# Reading an interface through its mutations: a minibinder on a pseudouridine synthase

The site studied here has a single tryptophan, carried on a helix, and the starting binder reached it only through a backbone hydrogen bond. Around it lay a mixed surface: a greasy patch of phenylalanine, valine, proline and methionine, edged by acidic residues and an arginine. The target was a pseudouridine synthase from a Porticoccaceae bacterium (possibly one domain of it), a member of the enzyme family that converts uridine in RNA to pseudouridine. Every structure and every outcome below was computed by a model that judges predicted interfaces; nothing was measured.

Target sequence: MDKHSKLASLLTVVTNELHTMGVWQEQQPAPEALASVEPFAVDQLSFTQWLQFIFIPRMNQLIETESPLPQSCSIAPMAEQSFKADGRDFADSAALVAHLAAIDQLLTEC

Starting binder, 64 residues: SNYAYYGQAPVEAYRRLLKKIKRAKKRGEKYKKLAKLAIVALKKAFPGDPEADEIIKELEELLQ

This is the structural model for those sequences.
């Protein structure tokens, strides 16, 4: 499988895990929050909101348009730290963090 | 530039975020989560970068 197809599969796995964790939202965040210019929208969004409303849609767009993917990505460490800061039980988030690490590895390899 | 997409932001974006975190601390607003997340992001994105290391040092001082 090429890198775009592998990423599409991983994004599906991440999406399914967000549903399993009960954090997938029907309601979109406020337009101001979605317009954050900070890394990971860290000032406006929770990490799972950033995944659902920013990262996944953007990666799917790049896949759909066959556009170049990011050359590097370090979202798993950010997820782990954000969940720790929010007091989320490690057991609840461990699968998600592992899937994000697979995305990090995929995007970082040449 | 929409740095929120990939977490791929230049060091300048983290300098801007540092100022925002300092302002939050002075106003008595929550700032420690943002500071800790910024440190993780800088260490991963800019290993060995002197400018990033300066920003990390300032963030760590805010957390003391």
């Amino acid at each position: 499988m090429d890198k775009h197809s592998k990423l599409a599969s991983l994004l599906t796995v991440v999406t399914n895990e967000l549903h399993t964790m009960g954090v997938w939202q029907e309601q979109q965040p406020a337009p101001e929050a979605l317009a954050s210019v900070e890394p990971f929208a860290v000032d406006q969004l929770s990490f799972t909101q950033w995944l659902q409303f920013i990262f996944i849609p953007r990666m799917n767009q790049l896949i759909e348009t066959e556009s170049p993917l990011p050359q590097s990505c370090s979202i798993a460490p950010m997820a782990e730290q954000s969940f720790k800061a929010d007091g989320r039980d490690f057991a609840d988030s461990a699968a998600l963090v592992a899937h994000l690490a697979a995305i990090d590895q995929l995007l970082t390899e040449c | 530039s929409n740095y929120a997409y990939y977490g791929q932001a230049p060091v300048e974006a983290y300098r801007r975020l540092l100022k925002k975190i300092k302002r939050a601390k002075k106003r008595g607003e929550k700032y420690k989560k943002l500071a800790k997340l910024a440190i993780v992001a800088l260490k991963k994105a800019f290993p060995g970068d002197p400018e990033a290391d300066e920003i990390i040092k300032e963030l760590e001082e805010l957390l003391q």

The binder met the target with an N-terminal loop and two helices. In the loop, Tyr6 hydrogen-bonded to the target's Arg58. Helix 1 set Arg16 and Lys20 against the target's acids, and helix 2 laid Leu37, Val40 and Ala41 on the target's Met78. Each trial changed the incumbent, the best design so far.

## Trial 1: Y14F + V40A

Tyr14, on helix 1, rested on the target's Pro39. Val40, on helix 2, packed against Pro77, Met78 and Gln81 of the target. Binding of the binder after Y14F + V40A was predicted to be far worse than that of the incumbent, which stayed in place. The model found no reliable placement for either new side chain. Alanine is smaller than valine, so lost greasy bulk at position 40 may have contributed.

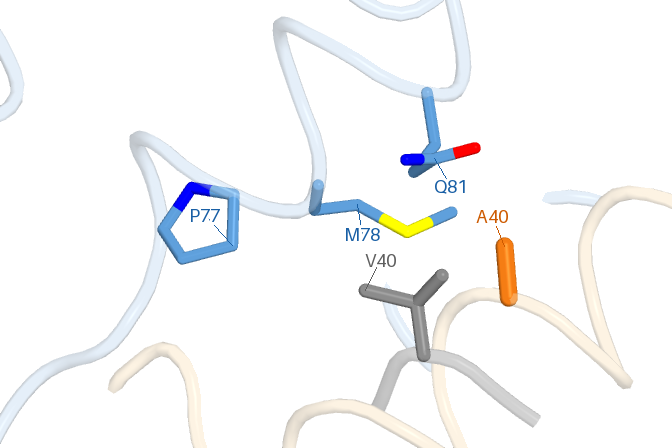
V40A beside the target's Pro77, Met78 and Gln81, with the old side chain gray, the new one orange and target residues blue. Dashes in these pictures mark polar contacts in a single prediction; only those that persist from model to model count as bonds in the text.

## Trial 2: R16V + A41K

Arg16, on helix 1, formed a salt bridge with the target's Glu38, and Ala41, on helix 2, sat against Met78. If the binder is given R16V + A41K, it will likely bind the target much worse, so the incumbent was kept. Neither replacement could be placed with confidence. Valine has no charge to offer Glu38, which is a plausible part of the loss.

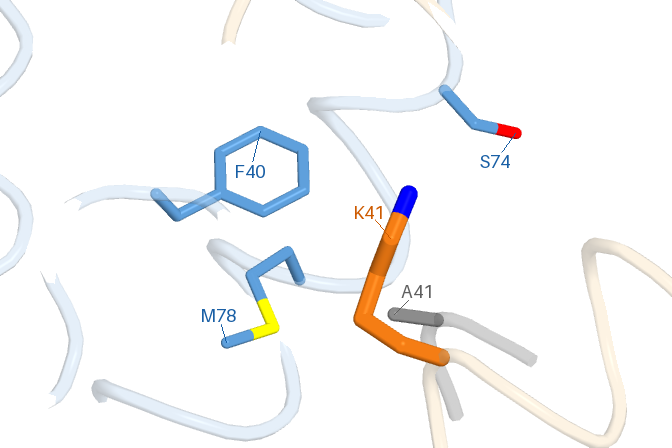
A41K, shown with the target's Phe40, Ser74 and Met78.

## Trial 3: A9M + L37W

Ala9, in the loop, touched the target's Pro39. Leu37, on helix 2, packed on Val42, Met78, Gln81 and Ser82. For binding to the target, A9M + L37W was predicted to be harmful, and the incumbent survived. The pose was too uncertain to read new contacts from. Tryptophan is much larger than leucine and may have been too bulky for position 37.

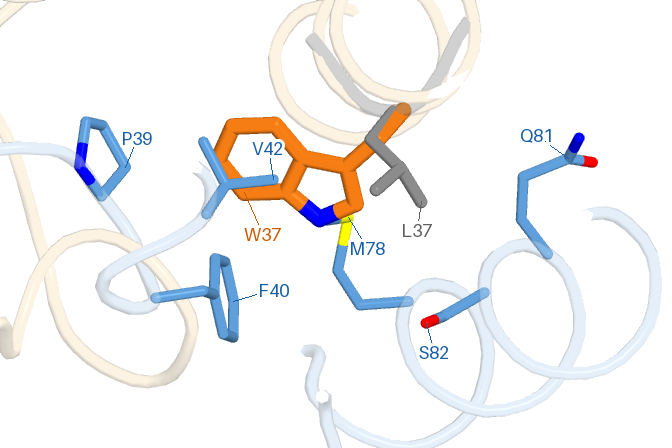
L37W laid onto the earlier design's pose, near the target's Pro39, Phe40, Val42, Met78, Gln81 and Ser82.

## Trial 4: A4L + L37R

Ala4, in the loop, packed on the target's Ala41, while its backbone hydrogen-bonded to Trp50. Leu37 was again the helix 2 residue lying over Val42, Met78, Gln81 and Ser82. When A4L + L37R was introduced into the incumbent, predicted binding declined sharply; the incumbent remained. No trustworthy pose emerged. Arginine would bring a charge to a largely nonpolar spot, a likely handicap.

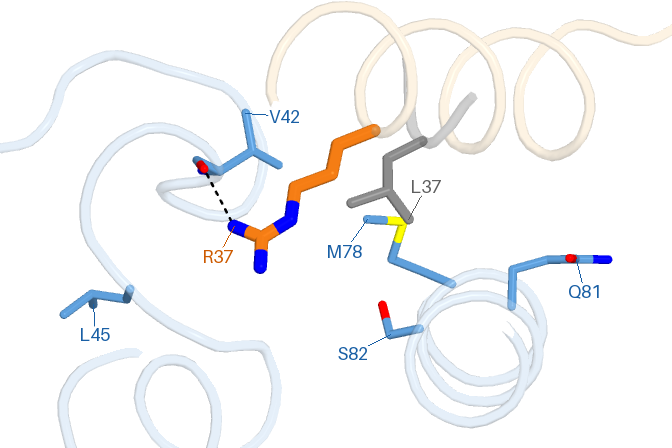
L37R, with the target's Val42, Leu45, Met78, Gln81 and Ser82.

## Trial 5: A13L + L17M

Both residues belonged to helix 1. Ala13 only grazed the target's Glu38, while Leu17 packed on Glu38 and Val42. Our model suggests that A13L + L17M strongly hinders recognition of the target, so neither mutation was carried forward. The new side chains had no dependable placement. Leucine and methionine are both nonpolar and similar in size, and the contacts do not explain so large a loss.

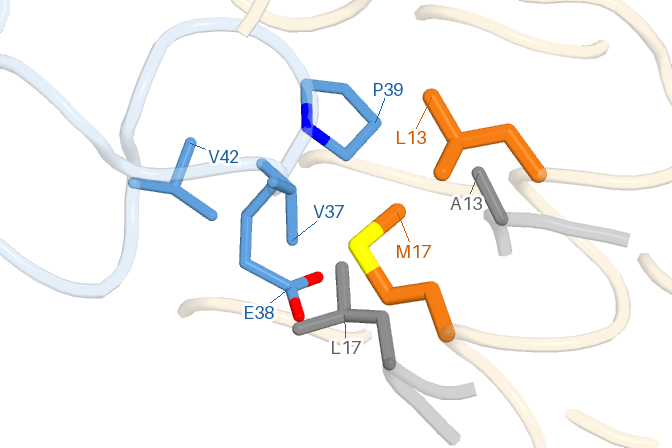
L17M and A13L, with the target's Val37, Glu38, Pro39 and Val42.

## Trial 6: R16Y + L34S

Arg16 held its salt bridge with the target's Glu38, and Leu34, on helix 2, packed on Val42. Binding after R16Y + L34S was predicted to be far worse than the incumbent's, and the incumbent was retained. Once more the model could not settle the new side chains. The pair removed a positive charge facing an acid and a greasy side chain facing a valine; either loss could have mattered.

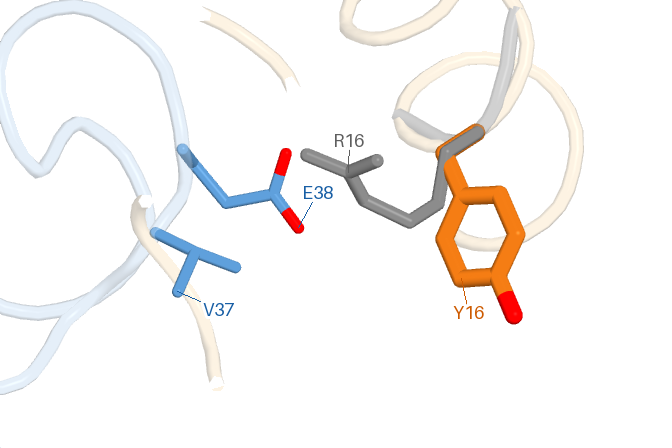
R16Y laid onto the earlier design's pose, near the target's Val37 and Glu38.

## Trial 7: L37F + A45Q

Leu37 still packed on the target's Val42, Met78, Gln81 and Ser82. Ala45, further along helix 2, had no steady contact with the target. If the binder is given L37F + A45Q, it will likely bind the target much better, and both mutations entered the incumbent. Phe37 packed on Phe40, Val42 and Met78, Gln45 just brushed Phe40, and Val40 let go of Pro77. An aromatic ring meeting the target's Phe40 is a reasonable explanation, though the two mutations were not separated.

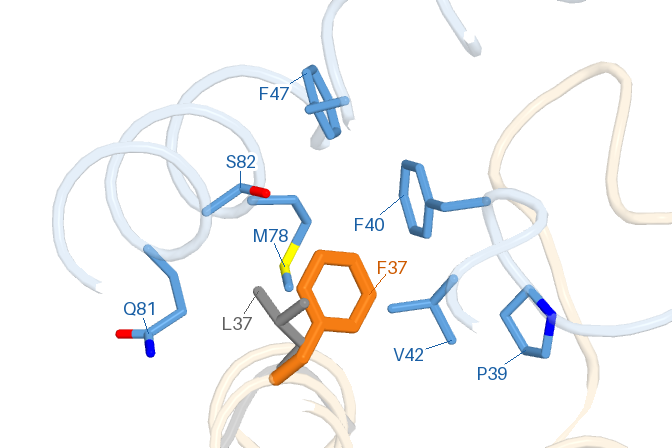
L37F, with the target's Pro39, Phe40, Val42, Phe47, Met78, Gln81 and Ser82.

## Trial 8: K20L + F37I

Lys20, on helix 1, made a salt bridge with the target's Asp43, and Phe37 packed on Phe40, Val42 and Met78. For binding to the target, K20L + F37I was predicted to be very harmful; the incumbent stood. Leu20 packed on Glu38 instead, and Ile37 touched Val42, Met78 and Ser82 but not Phe40. Val40 regained Pro77. The lost charge pairing with Asp43 probably hurt, as may the lost ring at 37.

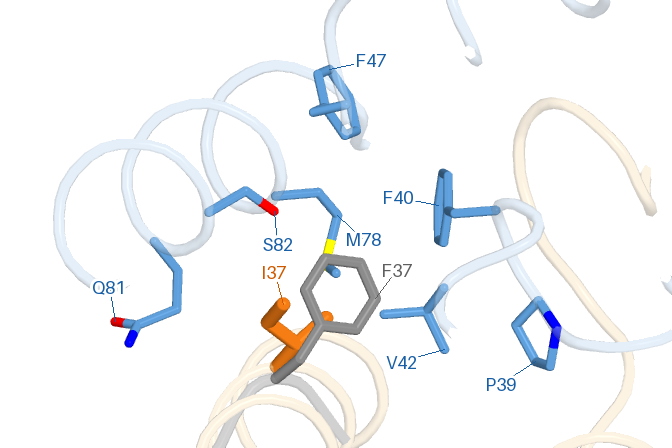
F37I, with the target's Pro39, Phe40, Val42, Phe47, Met78, Gln81 and Ser82.

## Trial 9: K36E + F37I

Lys36, on helix 2, barely met the target's Gln81, beside the well-packed Phe37. When K36E + F37I was introduced into the incumbent, predicted binding declined, and neither mutation was kept. Glu36 still only skimmed Gln81. Ile37 again reached Val42, Met78 and Ser82 without Phe40, and Val40 lost Met78. Isoleucine has no aromatic ring to offer Phe40, which may account for some of the loss.

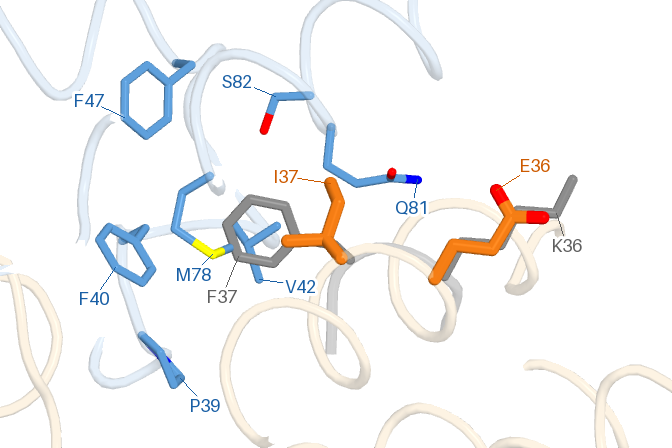
F37I and K36E, with the target's Pro39, Phe40, Val42, Phe47, Met78, Gln81 and Ser82.

## Trial 10: A4Y + A41P

Ala4 hydrogen-bonded through its backbone to the target's Trp50, and Ala41, on helix 2, packed on Met78. Our model suggests that A4Y + A41P hinders recognition of the target; the incumbent was unchanged. Tyr4 had only marginal contact with Phe40 and Trp50. Pro41 packed on Phe40 and Met78, Tyr5 gained Ile54, and Val40 gained Pro77. Despite those gains, proline tends to disrupt a helix, a possible cost here.

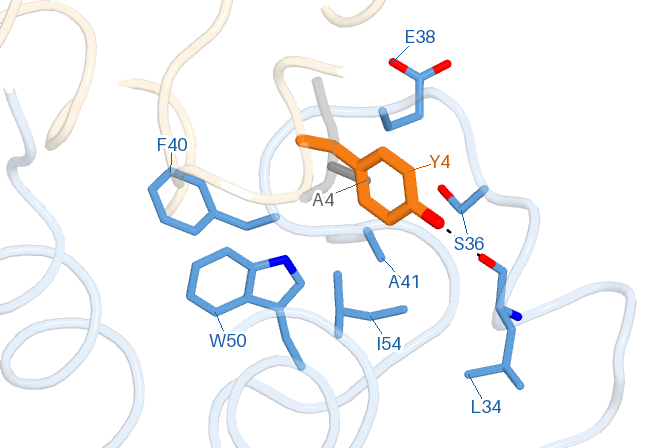
A4Y, with the target's Leu34, Ser36, Glu38, Phe40, Ala41, Trp50 and Ile54.

## Trial 11: L17R + K33P

Leu17, on helix 1, packed on the target's Glu38 and Val42. Lys33, on helix 2, packed on Ala85 and formed a salt bridge with Asp86. Binding after L17R + K33P was predicted to be far worse than the incumbent's, so the incumbent carried on. The interface could not be modelled with confidence. Proline cannot supply lysine's positive charge to Asp86, which is one likely factor.

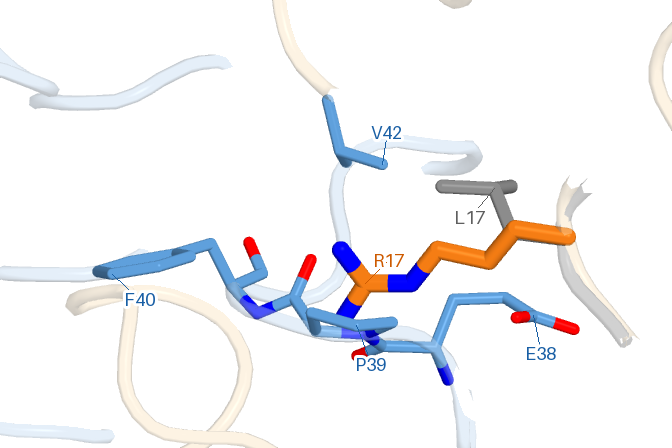
L17R laid onto the earlier design's pose, near the target's Glu38, Pro39, Phe40 and Val42.

## Trial 12: A4S + Y14F

Ala4 still offered its backbone to the target's Trp50, and Tyr14 still rested on Pro39. If the binder is given A4S + Y14F, it will likely bind the target worse, and the incumbent was preserved. Ser4 lost steady contact with the target, Phe14 stayed on Pro39, and Val40 gained Pro77. The missing bond to Trp50 is the visible loss, but it may not be the whole story, since phenylalanine also lacks tyrosine's hydroxyl.

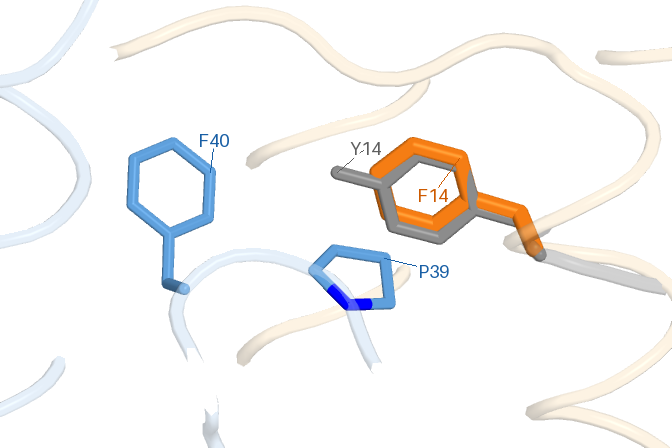
Y14F, with the target's Pro39 and Phe40.

## Trial 13: Y5R + Q45N

Tyr5, in the loop, packed on the target's Arg58, and Gln45 lightly touched Phe40. For binding to the target, Y5R + Q45N was predicted to be harmful, leaving the incumbent as it was. Yet new contacts were plentiful. Arg5 hydrogen-bonded to the backbone of Leu34 and Ser36, bonded through its own backbone to Trp50, and packed on Ile54. Asn45 hydrogen-bonded to Ser74. Nearby, Ala4 formed a backbone pairing with Phe40, Tyr6 exchanged Met59 for Ile54, and Gln8 gained Pro70. One possible cost was a second positive charge near Arg58.

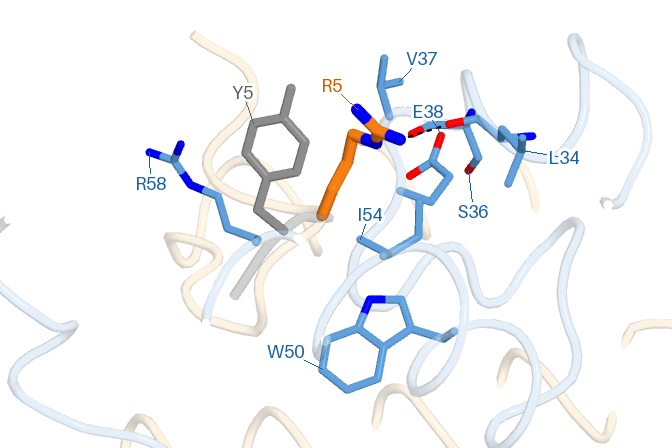
Y5R, with the target's Leu34, Ser36, Val37, Glu38, Trp50, Ile54 and Arg58.

## Trial 14: Q8Y + A13P

Gln8, in the loop, hydrogen-bonded to the target's Ser72, both side chain and backbone. Ala13, on helix 1, packed on Pro39. When Q8Y + A13P was introduced into the incumbent, predicted binding declined, and the incumbent held its place. Tyr8 packed on Ser72 without those bonds, while Pro13 kept Pro39. Gly7 gained a backbone pairing with Ser74, but Leu17 lost Glu38 and Lys20 lost its packing on Asp43. The lost polar contacts at Ser72 may have contributed.

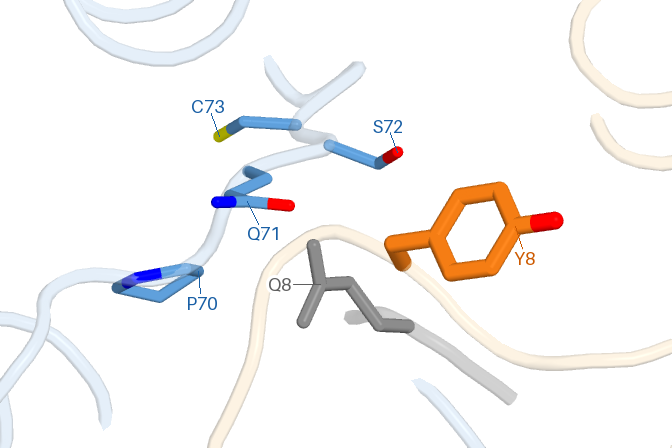
Q8Y, with the target's Pro70, Gln71, Ser72 and Cys73.

## Trial 15: A9Y + K44H

Ala9, in the loop, packed on the target's Pro39, and Lys44, late in helix 2, packed on Pro77. Our model suggests that A9Y + K44H enhances recognition of the target, and both mutations were carried forward. Tyr9 packed on Pro39 and Phe40 and hydrogen-bonded to the backbone of Phe40. His44 stayed on Pro77, Tyr5 gained Ile54, and Leu17 gained Pro39. Tyrosine offers both a ring and a hydroxyl, a likely advantage here, though the pair was tested only together.

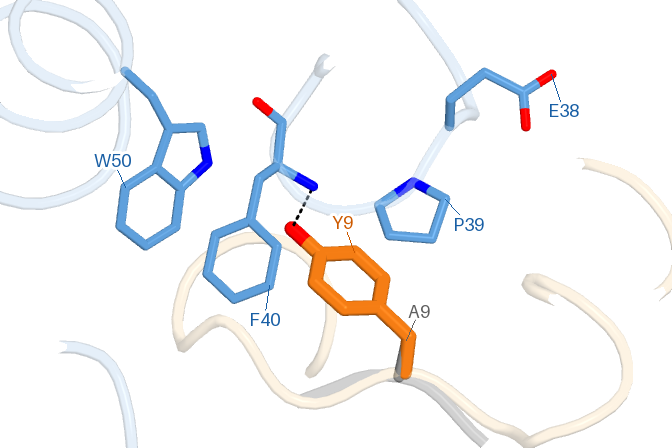
A9Y, with the target's Glu38, Pro39, Phe40 and Trp50.

## Trial 16: K36Y + F46H

Lys36 made only slight contact with the target's Gln81, and Phe46, in the loop after helix 2, had no steady contact. Binding after K36Y + F46H was predicted to be better than the incumbent's, so both mutations joined it. Tyr36 still scarcely met Gln81, and His46 remained without steady contact. Elsewhere, Gly7 paired with Ser74 through the backbone, Gln8 packed on Ser72 but lost its bond to that residue's backbone, Gln45 packed on Ser74, and Tyr5 lost Ile54 and Arg58. These mixed shifts do not explain the gain.

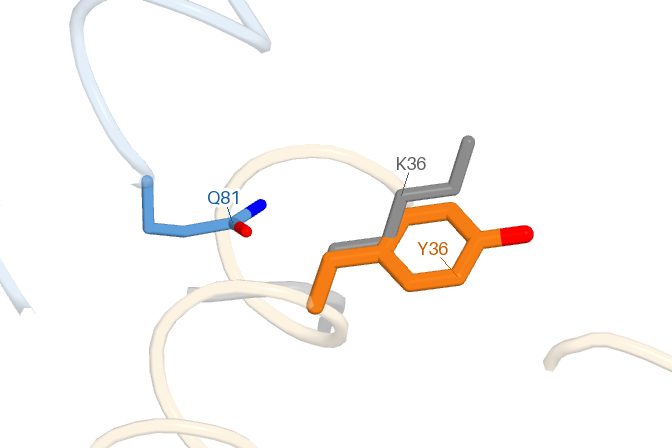
K36Y, with the target's Gln81.

## Trial 17: V40I + Q45L

Val40 packed on the target's Met78 and Gln81, and Gln45 packed on Ser74. If the binder is given V40I + Q45L, it will likely bind the target much worse; neither mutation was adopted. Ile40 kept the same neighbours, and Leu45 added Phe40 to Ser74. Tyr5 regained Arg58 and Gln8 its bonds to Ser72, but Tyr6 lost its hydrogen bond to Arg58 and Gly7 its pairing with Ser74. Those losses may matter, but they do not clearly account for the size of the drop.

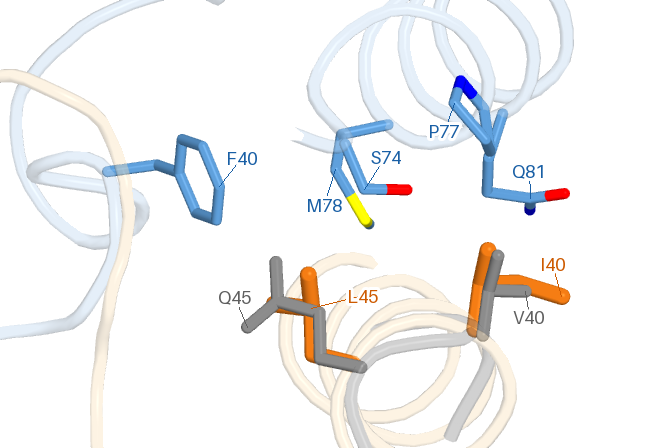
V40I and Q45L, with the target's Phe40, Ser74, Pro77, Met78 and Gln81.

## Trial 18: Y3W + Y14R

Tyr3, in the loop, packed on the target's Pro68, and Tyr14 packed on Pro39. For binding to the target, Y3W + Y14R was predicted to be very harmful, and the incumbent endured. No firm pose was available for either residue. Arginine gives up the aromatic ring that tyrosine had laid on Pro39, a plausible contributor.

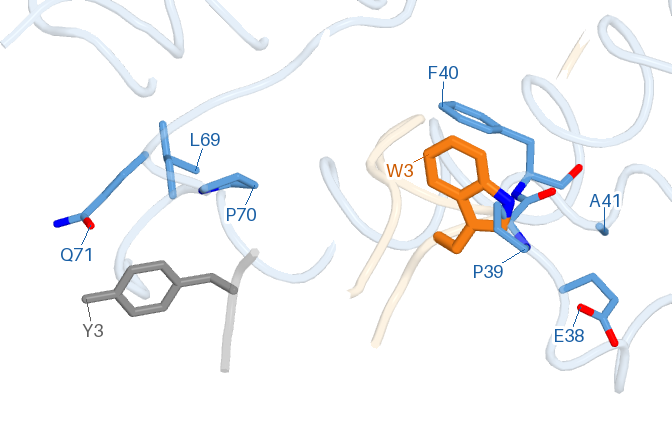
Y3W laid onto the earlier design's pose, near the target's Glu38, Pro39, Phe40, Ala41, Leu69, Pro70 and Gln71.

## Trial 19: Y36L + A41E

Tyr36 lightly touched the target's Gln81, and Ala41 packed on Met78. When Y36L + A41E was introduced into the incumbent, predicted binding declined sharply, and both mutations were dropped. Leu36 met Gln81 no more firmly. Glu41 packed on Phe40 and Met78 and hydrogen-bonded to the backbone of Met78. Phe37 gained Gln81, Ser82 and Ala85 but lost Phe40; Leu17 lost Pro39, and Lys20 lost Glu38. A charged residue on this nonpolar patch was probably unfavorable, despite the added contacts.

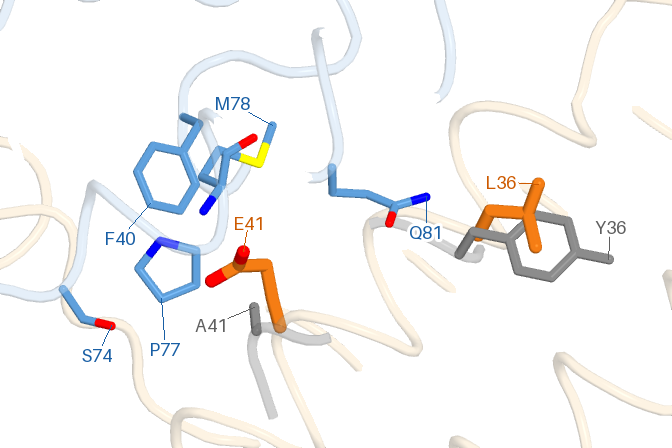
A41E and Y36L, with the target's Phe40, Ser74, Pro77, Met78 and Gln81.

## The best design

The overall best was the incumbent formed in trial 16, which combined A9Y, K36Y, L37F, K44H, A45Q and F46H. Its binding was predicted to be far better than the starting design's, and its modelled interface was confident.

Final binder: SNYAYYGQYPVEAYRRLLKKIKRAKKRGEKYKKLAYFAIVALKHQHPGDPEADEIIKELEELLQ

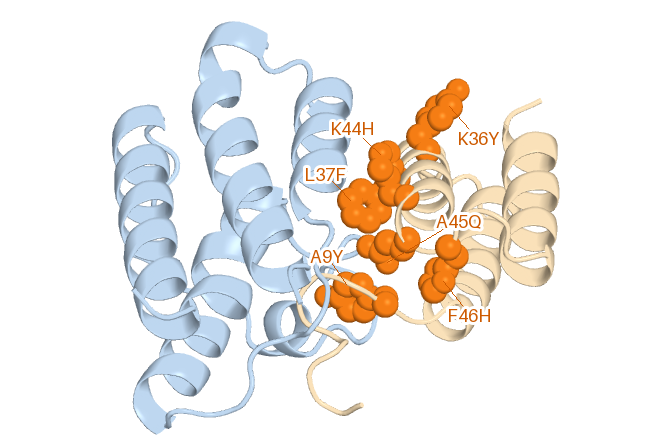
The whole final complex, with the target pale blue, the binder pale orange and the side chains that differ from the start as orange spheres.

## What this target wants from a binder

The predictions favor an aromatic residue at binder position 37, facing the target's Phe40, Val42 and Met78. Phenylalanine arrived in a much improved pair, while tryptophan, arginine and isoleucine all appeared in losing ones. Beside it, they favor valine at 40 and small, uncharged alanine at 41: both smaller and larger replacements at 40 lost, as did lysine, glutamate and proline at 41.

In the loop, tyrosine at 9 looks well suited to the target's Pro39 and Phe40, whereas methionine there was in a losing pair. Tyr6 kept its hydrogen bond to Arg58 in the final design. Tyr14 is best left alone, as phenylalanine and arginine both fared badly in company.

Helix 1 should keep its positive charges at 16 and 20 near the target's acidic edge, and leucine at 17. On helix 2, Lys33 faces Asp86 and Leu34 faces Val42; the one change tried at each was in a losing pair.

What to avoid, then, is charge on the Met78 patch, lost positive charge beside the acids, and proline within helix 2. More contacts did not guarantee a better prediction. Because mutations always came in pairs, these lessons belong to positions only tentatively, and the benefit of K36Y + F46H remains unexplained.